Nanobody variants against a Pedobacter helix-turn-helix domain protein

The target is a helix-turn-helix domain protein from Pedobacter, or possibly one domain of it: MDFMKLTLGEKFRMLREQAGTSVEETAALLKTAAGTYNKIETDFIYPTESMLNKVARLYGISYDELLNVGEG

Starting nanobody (VHH), numbered sequentially along the chain: QVQLVESGGGLVRTGGSLRLSCAASGSLSSHVMWKWYRQAPGLQREWIATIYDGFGTAYASSVEGRFTGSRENEETVYLYLNNLEPEDTAVYYCEVIDLLTLRSYWGQGTQVTVSS

Predicted structure:
């Protein structure tokens, strides 16, 4: 099994770029400040469990699927 | 195949209102984002609103409080443009992105012109 190479922030960015949405748009959908969301994507702060669940819901995937983004 | 058609654009005076609509032909999945953009001459296309079930409607700061996006049904969304100003003059575009297939569909746009 390959070990995980992506951070949570990198997984968030990969999902967002695949959906074609900007940081501003994504932050607005998640009801968070764009600066805060950008800090999460760039690994300056870690997402809360609540934010992880919201992001999974946003992209229509399970929590486990979110944690495995990029593990292929 | 999905096709989008925007309508409801036109000429309106400053302070006026318009309702834009975007109608899809064809089947969409249960996980779609409906997005509104606009593009003024010589400028980049600007995101203005996203309508997504379970997350409501998100707005760009430039239009929040004046524009309202809503979903009429499975195939149609509206964008209500209120208190219009000349800076709102642009072609308004609808996009649908299907998050399950990652396919994106665009309409041809509807012109909104706001006179002084």
């Amino acid at each position: 099994m390959d070990f995980m190479k992506l951070t949570l922030g990198e997984k968030f960015r990969m999902l967002r770029e695949q959906a074609g949405t900007s940081v501003e748009e994504t932050a607005a959908l998640l009801k968070t400040a764009a600066g805060t969301y950008n800090k999460i994507e760039t690994d300056f702060i870690y997402p809360t469990e609540s934010m992880l669940n919201k992001v999974a819901r946003l992209y229509g995937i399970s929590y486990d699927e979110l944690l495995n983004v990029g593990e292929g | 195949q999905v096709q989008l058609v925007e309508s409801g654009g036109g000429l309106v005076r400053t302070g006026g209102s318009l309702r834009l609509s975007c109608a899809a032909s064809g089947s969409l999945s249960s996980h779609v984002m409906w997005k509104w953009y606009r593009q003024a001459p010589g400028l980049q296309r600007e995101w203005i609103a996203t309508i997504y079930d379970g997350f409501g409607t998100a707005y760009a700061s430039s239009v929040e409080g004046r524009f309202t996006g809503s979903r009429e049904n499975e195939e149609t969304v509206y964008l209500y443009l209120n208190n219009l100003e000349p800076e709102d003059t642009a072609v308004y575009y609808c996009e649908v992105i299907d998050l399950l297939t990652l396919r994106s569909y665009w309409g041809q746009g509807t012109q909104v012109t706001v006179s002084s």

Every structure and outcome described here comes from computational prediction, and none has been measured in an experiment.

The first variant carries Y52N in CDR2, where the tyrosine lies against target L58 and hydrogen bonds to its backbone. Predicted affinity is about the same, and the starting design remains the parent. N52 only grazes target L29 and L58, and binder G54 loses its backbone hydrogen bond to target R57. New contacts from binder H31 to target G60 and from binder F55 to target K54 may offset these losses.

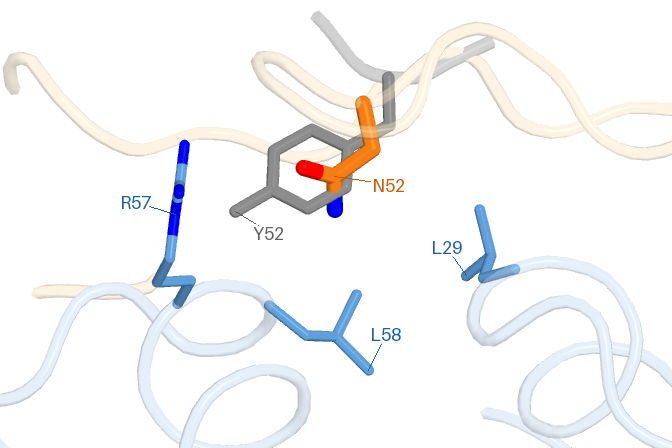
Y52N, with the old side chain in gray, the new one in orange and target L29, R57 and L58 in blue. Dashes in these pictures mark polar contacts in a single prediction; the text goes by what most predictions agree on, which may be fewer bonds.

I97M changes a CDR3 isoleucine that rests on target A19. The variant ranks higher and becomes the parent. M97 also sits on A19, while binder L102 eases away from target Q18. The flexible, unbranched methionine may fit better against the small alanine, though the contacts show no obvious gain.

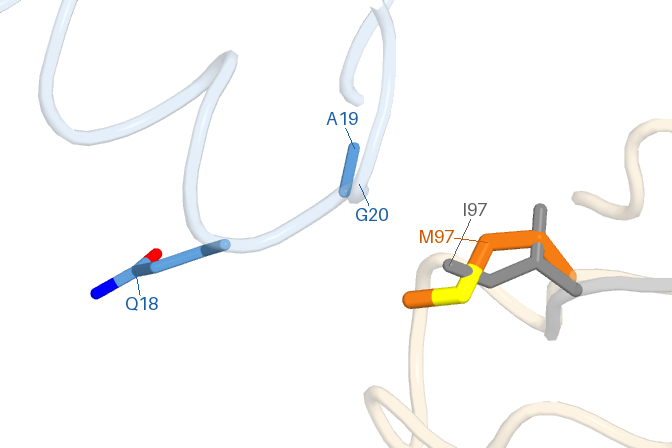
I97M beside target Q18, A19 and G20.

L99Q puts a polar amide in place of a CDR3 leucine that also touches target A19. Predicted affinity is lower. Q99 gives up A19 and hydrogen bonds to the backbone of target L58, which probably does not repay the loss of nonpolar contact.

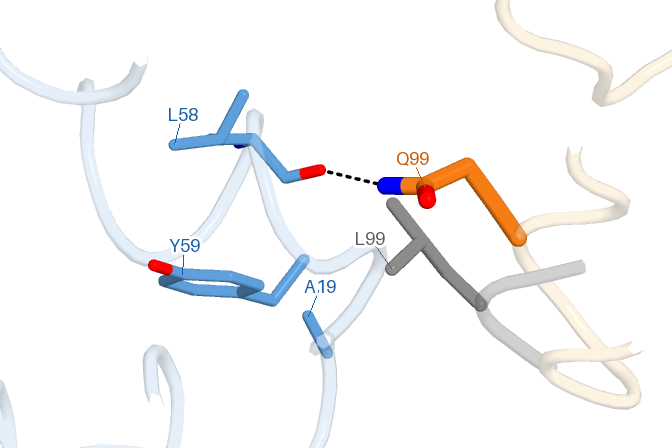
L99Q with target A19, L58 and Y59.

F55G removes the CDR2 ring that lies against target L29, R57 and L58. This variant ranks far lower, and it cannot be placed on the target with confidence. Glycine offers no side chain and tends to loosen a loop, so the likely cause is the loss of a hydrophobic anchor.

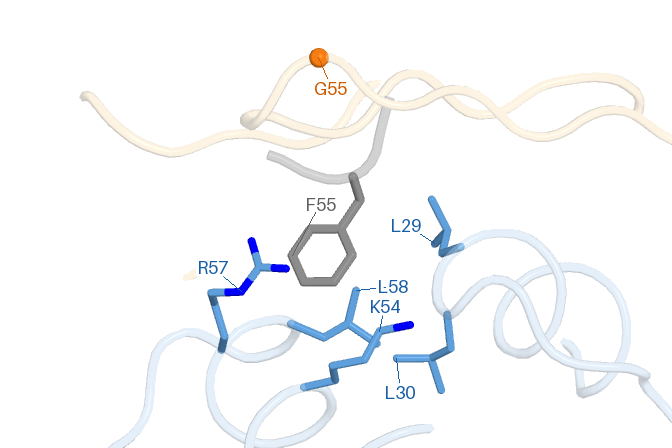
F55G laid onto the parent's pose, with target L29, L30, K54, R57 and L58.

F55I replaces the same ring, on target L29, R57 and L58, with a branched aliphatic side chain. Predicted affinity is far lower than the parent's. I55 reaches all three residues, and binder L102 regains target Q18, so the contacts alone do not explain the drop. A broad, flat ring may cover this patch more fully.

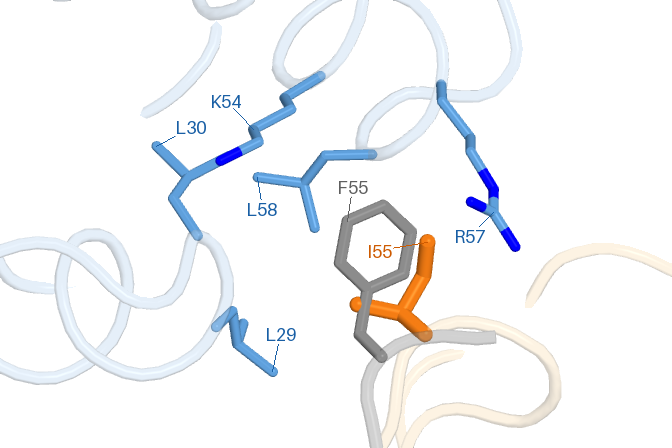
F55I among target L29, L30, K54, R57 and L58.

L102R brings a positive charge to a CDR3 position whose leucine only brushes target Q18. It ranks lower, although R102 forms a hydrogen bond to Q18. The cost of ordering and partly desolvating a long, charged side chain may outweigh that bond.

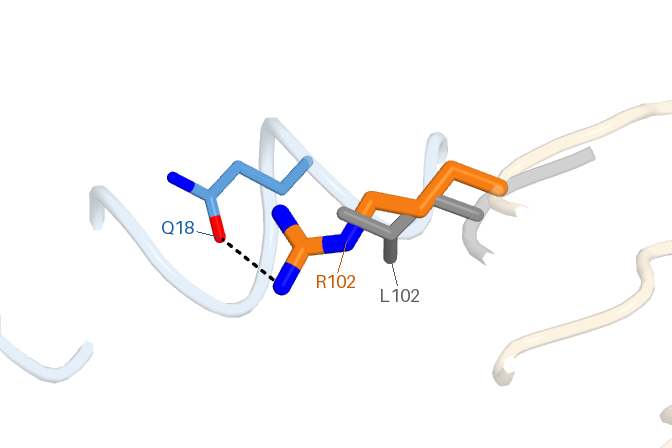
L102R next to target Q18.

L102W exchanges that leucine, with its light touch on target Q18, for a large aromatic residue. Predicted affinity is essentially unchanged, and the parent keeps L102. W102 covers target Q18 and A19, and the backbone of binder S61 gains a hydrogen bond to target E24. Binder L99 loses A19, however, so the gains and losses may cancel.

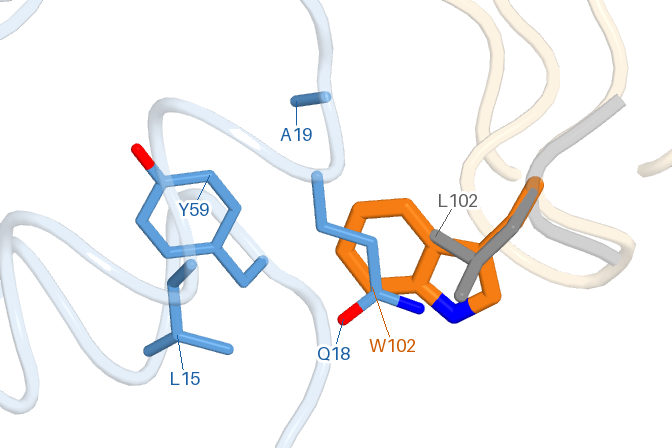
L102W with target L15, Q18, A19 and Y59.

Y52W enlarges the CDR2 aromatic that contacts target L58 and bonds to its backbone. The variant ranks far lower. W52 preserves both interactions, and binder L102 settles against target Q18, so no lost contact accounts for the result. The indole may be too bulky to sit here without strain.

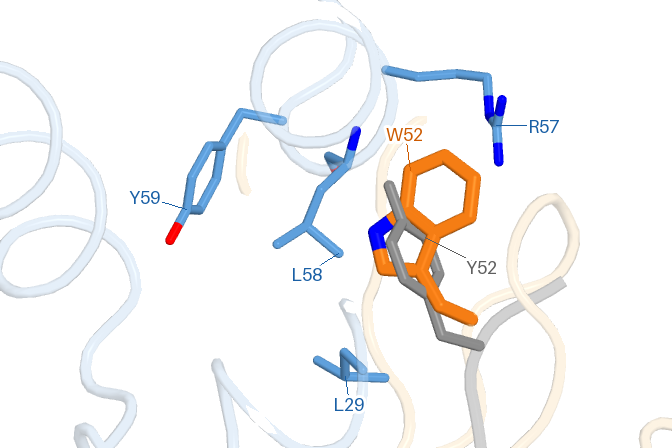
Y52W near target L29, R57, L58 and Y59.

Y52L swaps the same tyrosine for a smaller, nonpolar side chain, removing the hydroxyl at target L58. Predicted affinity is higher, and I97M/Y52L is now the parent. L52 stays against L58, and binder H31 takes up a hydrogen bond to that residue's backbone. Binder L102 regains target Q18, while binder M33 draws back from target L29. Leucine plausibly keeps the packing that asparagine lacks while leaving more room for CDR1 than either aromatic does.

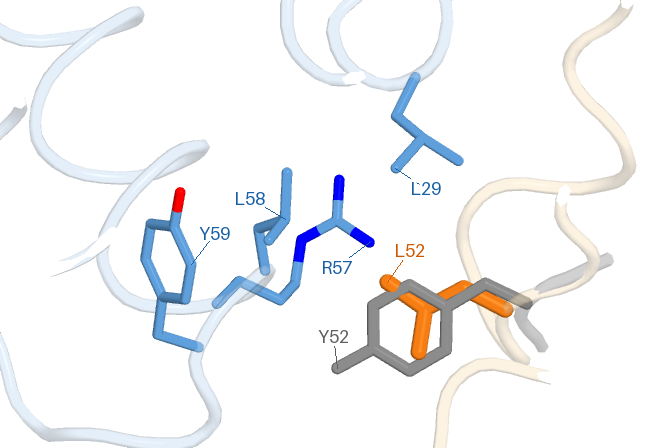
Y52L near target L29, R57, L58 and Y59.

T50F alters a CDR2 threonine that hydrogen bonds to target E25 and fits against both E25 and L29. It ranks far lower, with no reliable binding orientation predicted. Phenylalanine cannot donate that hydrogen bond, and its ring probably crowds the target helix.

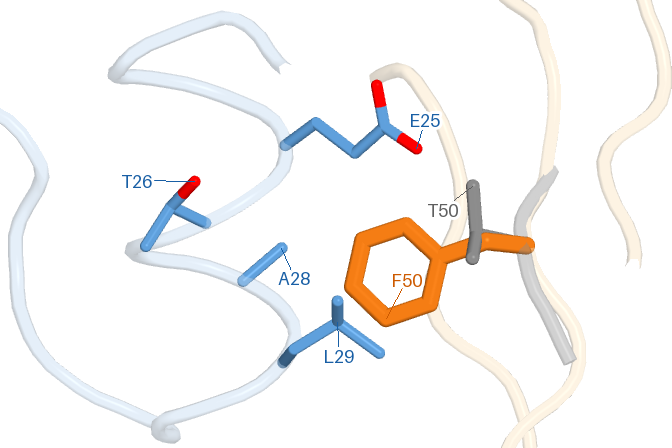
T50F laid onto the parent's pose, with target E25, T26, A28 and L29.

F55I is next applied to the parent carrying L52, in which F55 still spans target L29, R57 and L58. Predicted affinity is lower. This time I55 holds R57 and L58 but misses L29. The penalty is smaller than before, but both backgrounds suggest that isoleucine cannot match the ring's coverage.

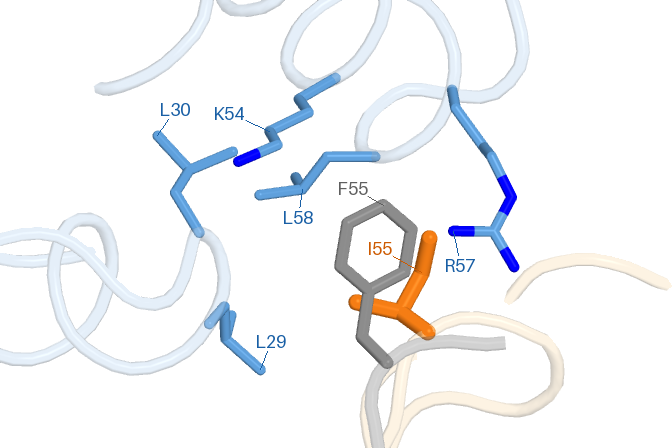
F55I in the L52 background, with target L29, L30, K54, R57 and L58.

L99F substitutes an aromatic ring for the CDR3 leucine on target A19. The variant ranks lower. F99 keeps A19 and adds target Y59, and binder K35 gains a hydrogen bond to the backbone of target G20, so the contacts leave the drop unexplained. Taken with L99Q, it suggests that both the size and the nonpolar character of leucine matter.

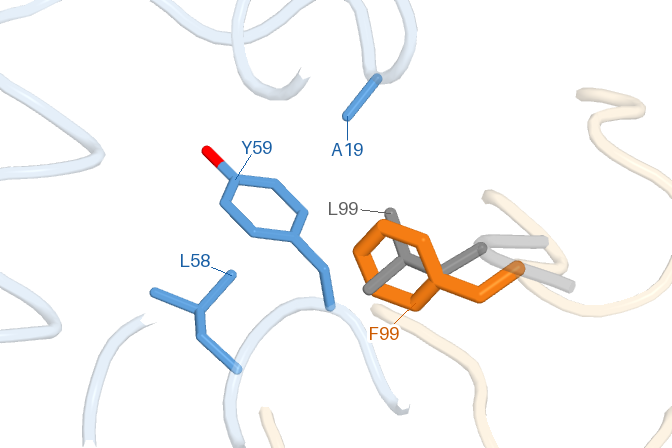
L99F with target A19, L58 and Y59.

A58L lengthens a CDR2 alanine that is tucked against target A28 and L29. Predicted affinity is far lower. The nanobody adopts a different pose, in which its new leucine meets target T21. The original arrangement probably has no room for the larger side chain.

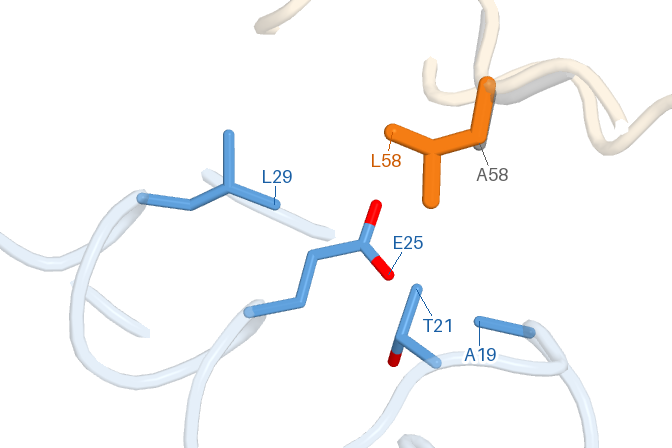
A58L with the parent laid onto the new pose, showing target A19, T21, E25 and L29.

M97F places a ring where the CDR3 methionine contacts target A19. It ranks about level with the parent, so M97 stays. F97 retains A19, and backbone hydrogen bonds appear from binder F55 to target K31 and from binder S61 to target E24. Binder L99 loses A19, suggesting that the two side chains compete for one small surface.

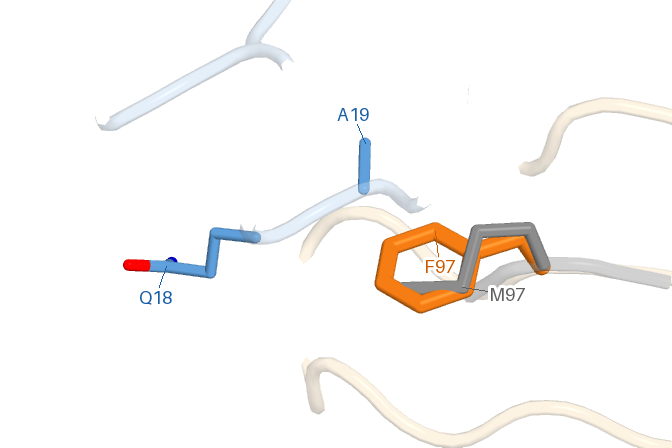
M97F beside target Q18 and A19.

M33I changes a CDR1 methionine that now only skims target T21, L29 and L58. Predicted affinity is lower. I33 remains loosely near T21 and L29. Binder K35 gains a hydrogen bond to the backbone of target G20, but binder T50 loses target L29. Branching close to the backbone may disturb the neighboring binder residues that make the firmer contacts.

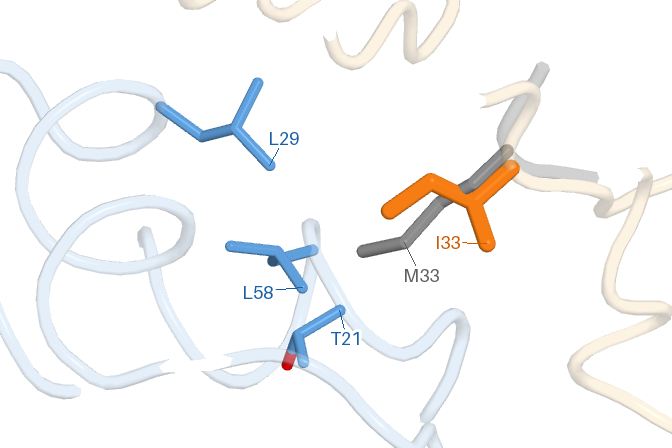
M33I with target T21, L29 and L58.

A58G strips away the binder methyl group that touches target A28 and L29. The ranking hardly moves, and the parent keeps its alanine. G58 makes only faint contact with target A28, L29 and K31, while the backbone of binder T57 gains a hydrogen bond to K31. That bond may make up for the lost packing.

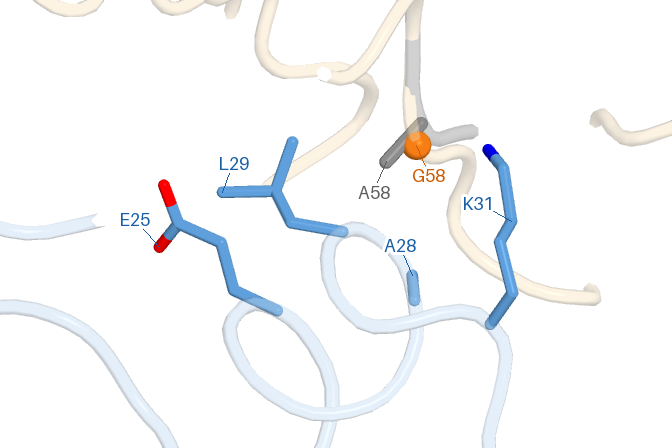
A58G near target E25, A28, L29 and K31.

L102Y introduces a tyrosine for the CDR3 leucine, which in this parent lies against target Q18. Predicted affinity is similar, and the mutation is not carried forward. Y102 reaches target Q18 and A19 as binder L99 loses A19. As with tryptophan, the ring seems to redistribute contact without a net gain.

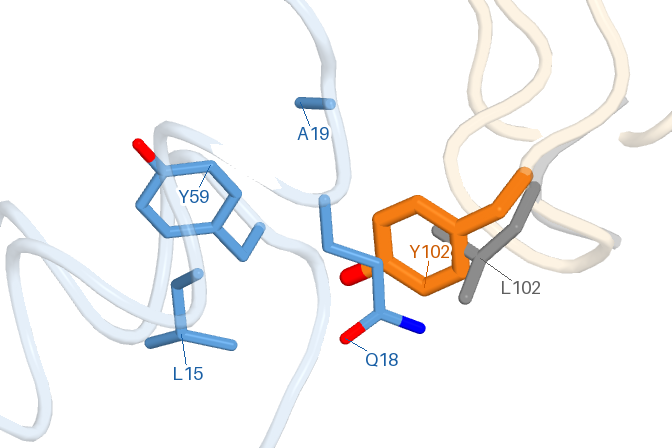
L102Y with target L15, Q18, A19 and Y59.

H31V replaces a CDR1 histidine that hydrogen bonds to the backbones of target L58 and G60 and rests on target L58 and Y59. The variant ranks lower. V31 contacts only G60, and binder G54 loses its bond to target R57, although binder L99 picks up target Y59. The likely reason is that valine's side chain cannot supply the histidine's hydrogen bonds.

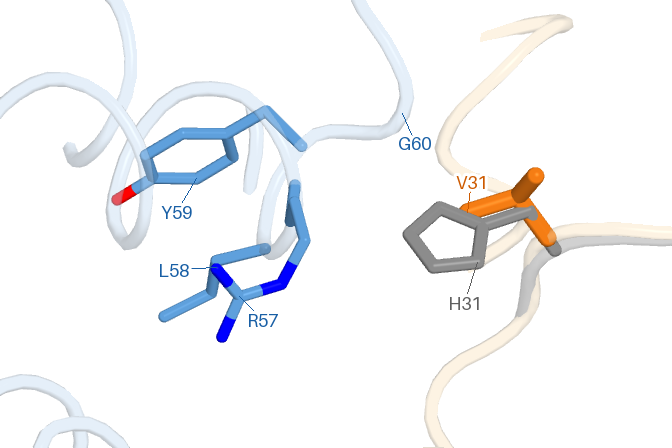
H31V with target R57, L58, Y59 and G60.

The best design overall is Y52L/I97M, which has a confidently modelled interface and far higher predicted affinity than the starting nanobody.

Final sequence: QVQLVESGGGLVRTGGSLRLSCAASGSLSSHVMWKWYRQAPGLQREWIATILDGFGTAYASSVEGRFTGSRENEETVYLYLNNLEPEDTAVYYCEVMDLLTLRSYWGQGTQVTVSS

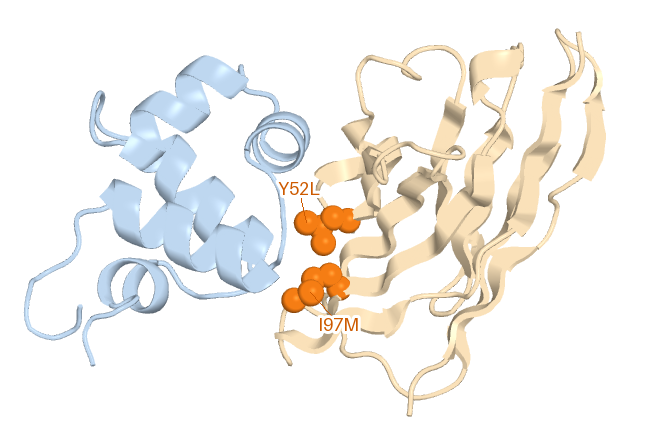
The whole final complex, with the target in pale blue, the binder in pale orange and the side chains changed by Y52L/I97M as orange spheres.

Against this target, the predictions favor closely fitted nonpolar side chains supported by a few polar contacts. The patch formed by target L29, R57 and L58 is best served by the ring of binder F55, with a medium-sized leucine at binder position 52. Nearby, binder H31 bonds to the target backbone at L58 and G60, and the backbone of binder G54 bonds to target R57. Target E25 takes a salt bridge from binder K35, a hydrogen bond from the small binder T50 and packing from framework W47, although K35, W47 and G54 are untested by mutation. In CDR3, methionine at 97 and leucine at 99 suit target A19, and leucine at 102 suits target Q18. Phenylalanine at 97, or tryptophan or tyrosine at 102, is tolerated without benefit.

The predictions weigh most heavily against added bulk at binder positions 50, 52 and 58, where position 58 accepts alanine or glycine, and against losing the ring at 55. They also disfavor valine at 31, isoleucine at 33, glutamine or phenylalanine at 99 and arginine at 102. An extra contact or hydrogen bond does not by itself mean higher predicted affinity.